# A nanobody against EspG: substitutions along the interface

An arginine in a loop between a helix and a strand marked the site on the target, the ESX secretion-associated protein EspG from Pseudonocardiaceae. All structures and binding effects described here were inferred by computation, and none was observed experimentally.

Target sequence: MKVELSVHTLYRLLETQNLGEPHTVFTGGERYYSPRFKQENDAQFRRELERAKIVTQRGIDPDFLDLVQVVQRAGTEYYGWLRDAEGPYTVLTATAGRLGVLAERIGDQVTFERIDAARALESFVYRLPNVPPARGEAISVRMADLTPAKPDGYGRRSAAPPQARKLDELMKQPRVGGAKLYTAKRDQRGRRLRAAEWITAIDLQAGRWAIYKTGRGETSVMAVPGSAQFIGKRLRELHETID

Starting nanobody: QVQLQESGGGLVQAGGSLRLSCAASGNTFSIWVEGWYRQAPGKERELVASIAWFDIIHYADSVKGRFTISRDNAKNTVYLQMNSLKPEDTAVYYCAASNSLLVLLLGPSEANFDYWGQGTQVTVSS

Each variant was compared with its parent, the best design up to that point. Nanobody positions are numbered sequentially, and residues written as letter and number, such as that arginine, R175, belong to the target unless marked as the binder's.

## CDR1 and CDR2 around R175

The first variant combined F to R at position 29, W to V at position 53 and D to G at position 55; predicted binding deteriorated. The new arginine's backbone hydrogen-bonded to target R175, but valine lost the tryptophan's packing against R83, R175, G177 and G178, and glycine gave up a salt bridge to R83. Glycines leave room for a broad ring, which valine probably could not replace.

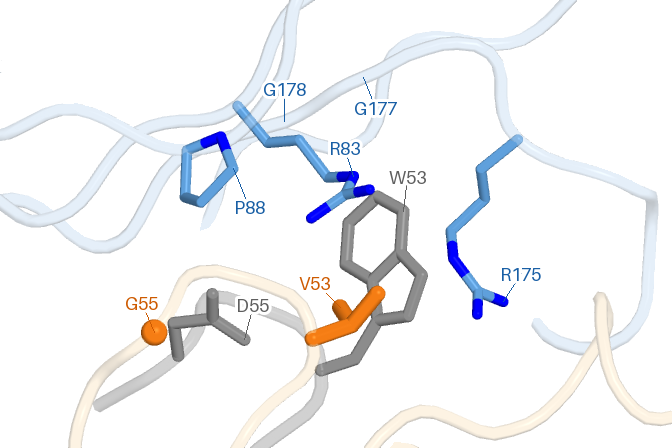
W to V at position 53 and D to G at position 55 near target R83, R175 and G178, with old side chains gray, new ones orange and target residues blue. Each close-up shows one of several predicted models, with close polar atoms joined by dashes; the description keeps to bonds found in a majority of the models.

With I to F at position 31, F to Y at position 54 and L to V at position 104, the variant was predicted to match the parent, which was retained. Position 31 still bound R175 through its backbone, which any of these side chains might allow. Tyrosine traded K180 for W81 and hydrogen-bonded to the A201 backbone, while valine exchanged K180 and T200 for M171.

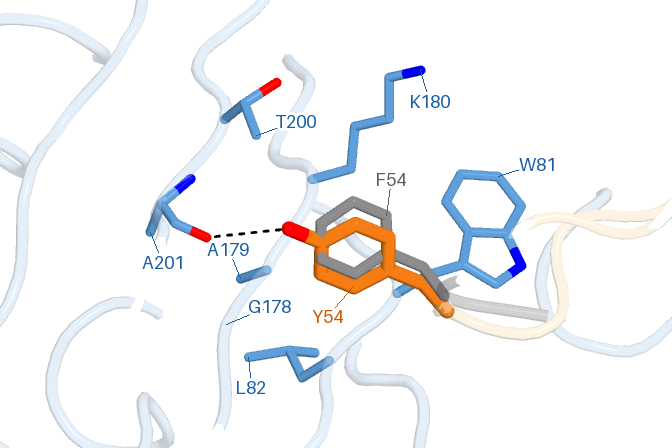
F to Y at position 54, with target W81, G178, K180 and A201.

Against the parent, I to W at position 31, W to D at position 32 and L to H at position 102 gave far weaker predicted binding. No reliable pose emerged. The parent's tryptophan had rested against M171, R175 and I202, and its leucine against L146 and T147, so polar replacements may have suited these largely nonpolar surfaces poorly.

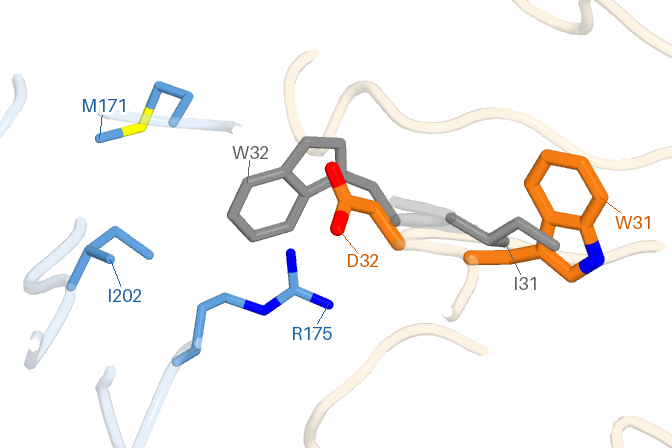
W to D at position 32 and I to W at position 31, overlaid on the parent's pose with target M171, R175 and I202.

Together, W to E at position 53, F to Y at position 54 and I to Y at position 56 greatly weakened the modelled interaction. The complex could not be placed with confidence, leaving the new contacts unknown. Tyrosine at 54 had been tolerated earlier, so suspicion fell on the missing tryptophan or on the larger ring at 56, where isoleucine had met W81 and K180.

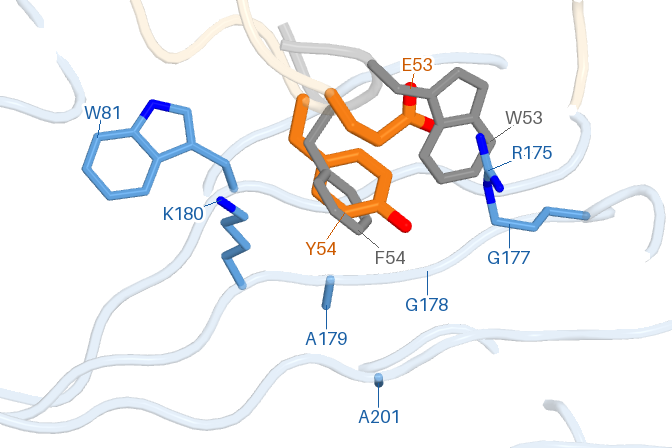
F to Y at position 54 and W to E at position 53, with target W81, R175, G178 and K180.

## CDR3 beside M143 and K213

Next came L to E at position 106 and N to Y at position 112; predicted binding improved, and this variant became the parent. Glutamate kept the leucine's contact with M143 and added a salt bridge to K213, while the binder's L102 gained M143 and its L105 gained K213. Position 112 had no persistent contact before or after, making 106 the likelier contributor, although the two were not separated.

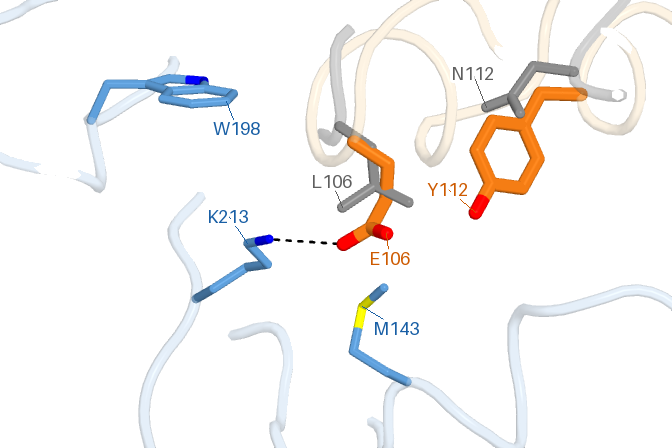
L to E at position 106 and N to Y at position 112, with target M143, W198 and K213.

After L to Q at position 102 and L to Y at position 104, the parent was predicted to remain much the better binder. Leucine 102 had packed against M143, L146 and T147, which glutamine only grazed. Tyrosine lay against K180 and T200 but lacked the earlier backbone hydrogen bonds to K180 and W198. Lost hydrophobic packing and a displaced loop were both plausible causes.

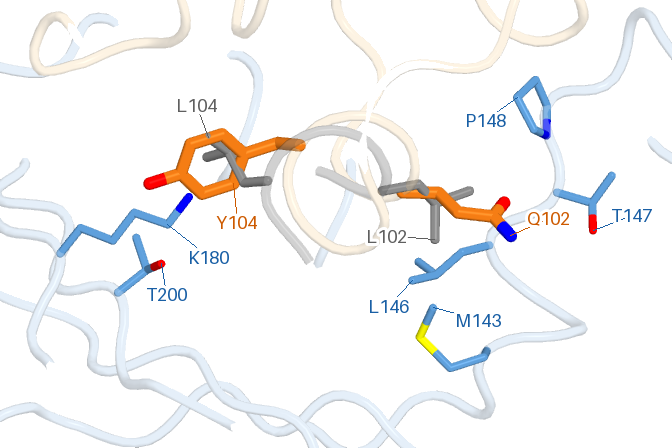
L to Y at position 104 and L to Q at position 102, with target M143, L146, K180 and T200.

## CDR1 and the CDR2 edge near W81

Compared with the parent, F to S at position 29, W to L at position 32 and D to G at position 55 were computed to be equivalent, and were not adopted. Serine lost P174 but preserved the backbone bond to R175. Leucine retained M171 and R175, though not I202. The salt bridge to R83 vanished again, suggesting that it was dispensable and that the first variant had suffered elsewhere.

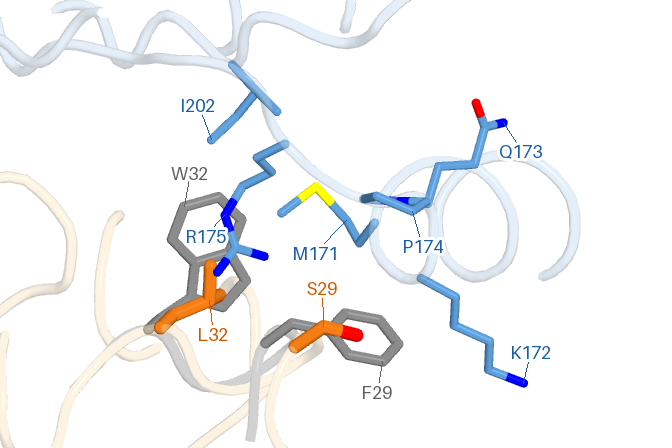
W to L at position 32 and F to S at position 29, with target M171, P174, R175 and I202.

The combination of S to N at position 30, D to G at position 55 and I to E at position 56 strengthened the predicted interaction and was carried forward. Glutamate preserved the isoleucine's packing with W81 and K180, while adding a salt bridge to K180 and a hydrogen bond to Y182. Its methylene groups and carboxylate apparently suited this mixed surface. Asparagine and glycine touched the target only lightly, so glutamate was the probable source of the gain.

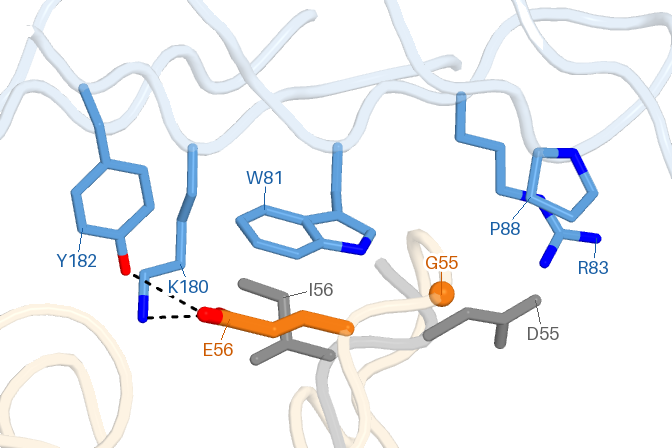
I to E at position 56 and D to G at position 55, with target W81, R83, K180 and Y182.

## The M171 helix and its flanks

For N to D at position 30, L to F at position 101 and E to Q at position 106, predicted binding persisted unchanged, and the parent stood. Position 30 remained peripheral. Phenylalanine kept L167 and M171 while swapping I211 for L146, consistent with a hydrophobic patch that accepted either shape. Glutamine replaced the salt bridge to K213 with a hydrogen bond.

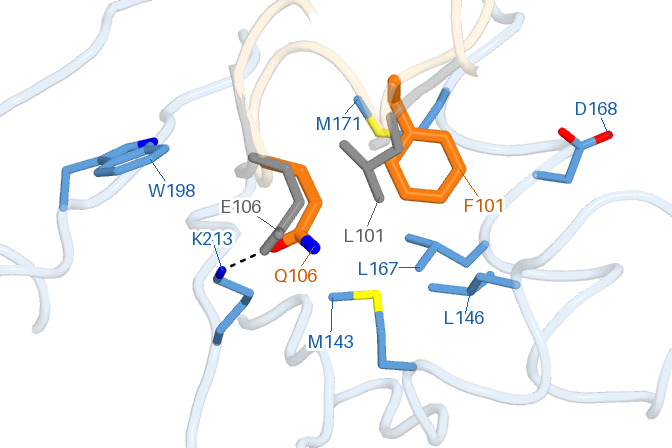
L to F at position 101 and E to Q at position 106, with target M143, L167, M171 and K213.

A variant bearing T to S at position 28, I to L at position 31 and E to Y at position 106 was expected to equal the parent and did not replace it. Position 28 lost only a faint contact with R175, and leucine maintained the backbone bond to that residue. Tyrosine lay against M143 and K213 without a salt bridge, again suggesting that position 106 did not require a charge.

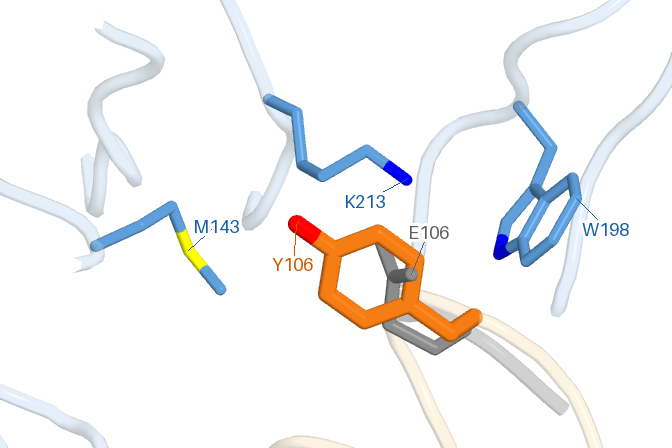
E to Y at position 106, with target M143, W198 and K213.

Set against the parent, N to R at position 30, W to L at position 32 and I to P at position 57 gave stronger predicted binding, and all were kept. Arginine reached further than asparagine, forming a salt bridge with D168 and lying along K172. Proline brought position 57 against W81. Leucine again kept M171 and R175 without I202. Either new anchor could have contributed, and neither was tested alone.

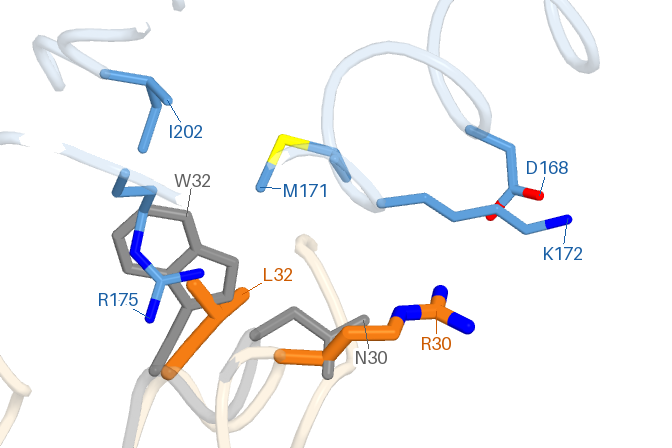
W to L at position 32 and N to R at position 30, with target D168, M171, K172 and R175.

## The glycine-containing strand and the CDR3 leucines

Introducing F to I at position 29, W to D at position 53 and H to Q at position 58 sharply weakened the modelled interaction. Isoleucine reproduced the phenylalanine's contacts, and position 58 lost only a marginal one. Aspartate gained a salt bridge to R175 but no longer covered G177 and G178, and the binder's E56 lost K180. Charge pairing seemed a poor replacement for the ring.

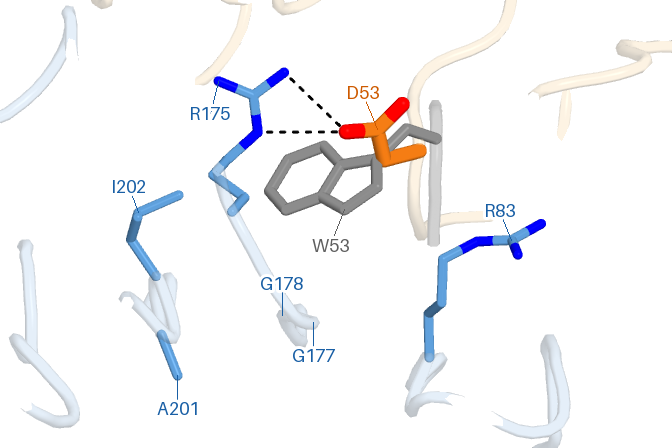
W to D at position 53, with target R83, R175, G177 and G178.

Next were F to I at position 29, L to T at position 101 and L to Y at position 104; predicted binding deteriorated greatly. Position 29 again held its contacts. Threonine, shorter and more polar than leucine, kept M171 but lost L167 and I211. Tyrosine met M171 and I202 without the backbone bond to W198. Either CDR3 substitution could have accounted for the loss.

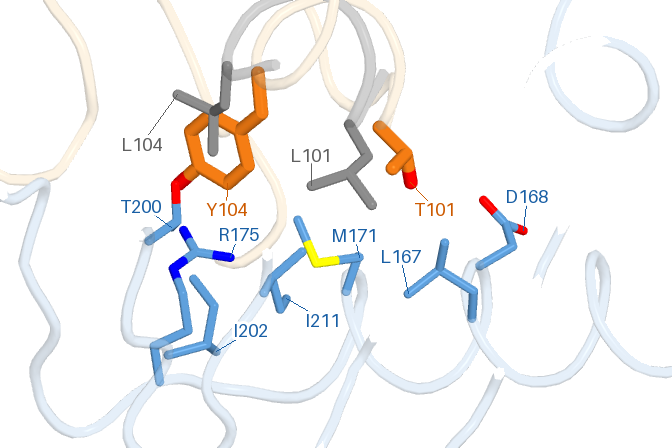
L to Y at position 104 and L to T at position 101, with target L167, M171, I202 and I211.

With R to D at position 30 and L to W at position 105, the parent was predicted to bind far better. The model offered no dependable pose. Aspartate removed the partner of D168, although it had been tolerated before that bridge existed. Tryptophan may also have been too bulky where leucine had fitted against K213 and V221.

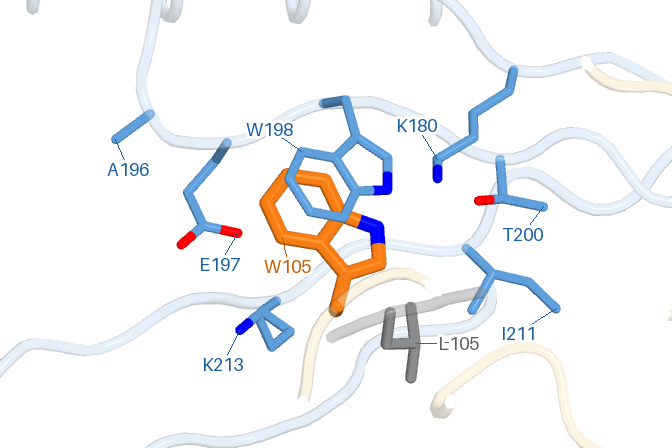
L to W at position 105, overlaid on the parent's pose with target W198, I211 and K213.

Relative to the parent, R to E at position 30, W to Q at position 53 and L to V at position 105 were computed to bind far more weakly. Glutamate lost the bridge to D168, and glutamine offered a hydrogen bond to R175 in place of broad packing. The pose shifted, and the binder's F54 left W81, L82 and K180. Valine preserved the leucine's contacts, pointing to the other substitutions as likelier causes.

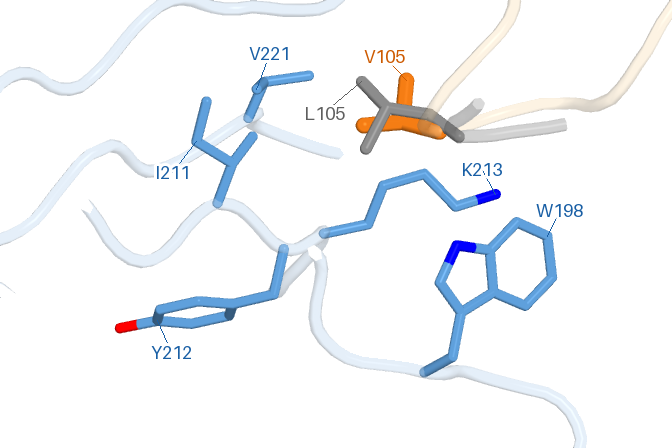
L to V at position 105, with target I211, K213 and V221.

## What the target wanted

The best design carried the binder residues R30, L32, G55, E56, P57, E106 and Y112. Its interface was modelled with confidence, and its predicted binding far exceeded that of the starting nanobody.

Final sequence: QVQLQESGGGLVQAGGSLRLSCAASGNTFRILVEGWYRQAPGKERELVASIAWFGEPHYADSVKGRFTISRDNAKNTVYLQMNSLKPEDTAVYYCAASNSLLVLLEGPSEAYFDYWGQGTQVTVSS

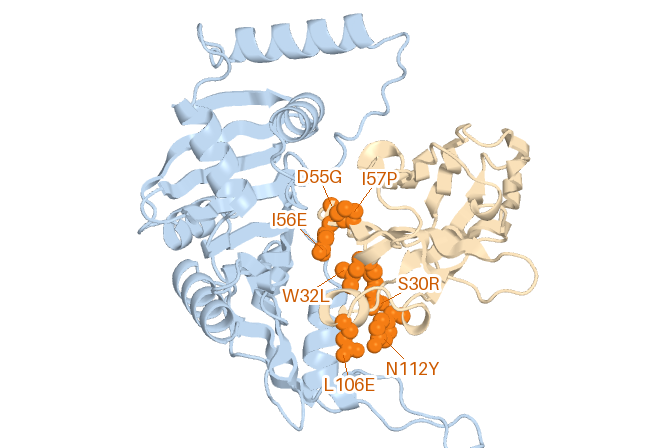
The whole final complex, with the target pale blue, the binder pale orange and side chains differing from the start as orange spheres.

The predictions favored a hydrophobic core: tryptophan at 53 over G177 and G178, an aromatic ring at 54, leucine or tryptophan at 32, leucine or phenylalanine at 101, leucine at 102 and 105, and leucine or valine at 104. Positions 29 and 31 held R175 through the backbone and accepted several side chains. At the rim, the favored set was arginine at 30 for D168, glutamate at 56 for K180 and Y182, proline at 57 against W81, and glutamate, glutamine or tyrosine at 106 for M143 and K213.

The predictions disfavored replacing the tryptophan at 53, polar residues at 32, 101 or 102, large rings at 104 or 105, and exchanging the arginine at 30 for an acid. Because substitutions always came in groups, each of these preferences remained an inference.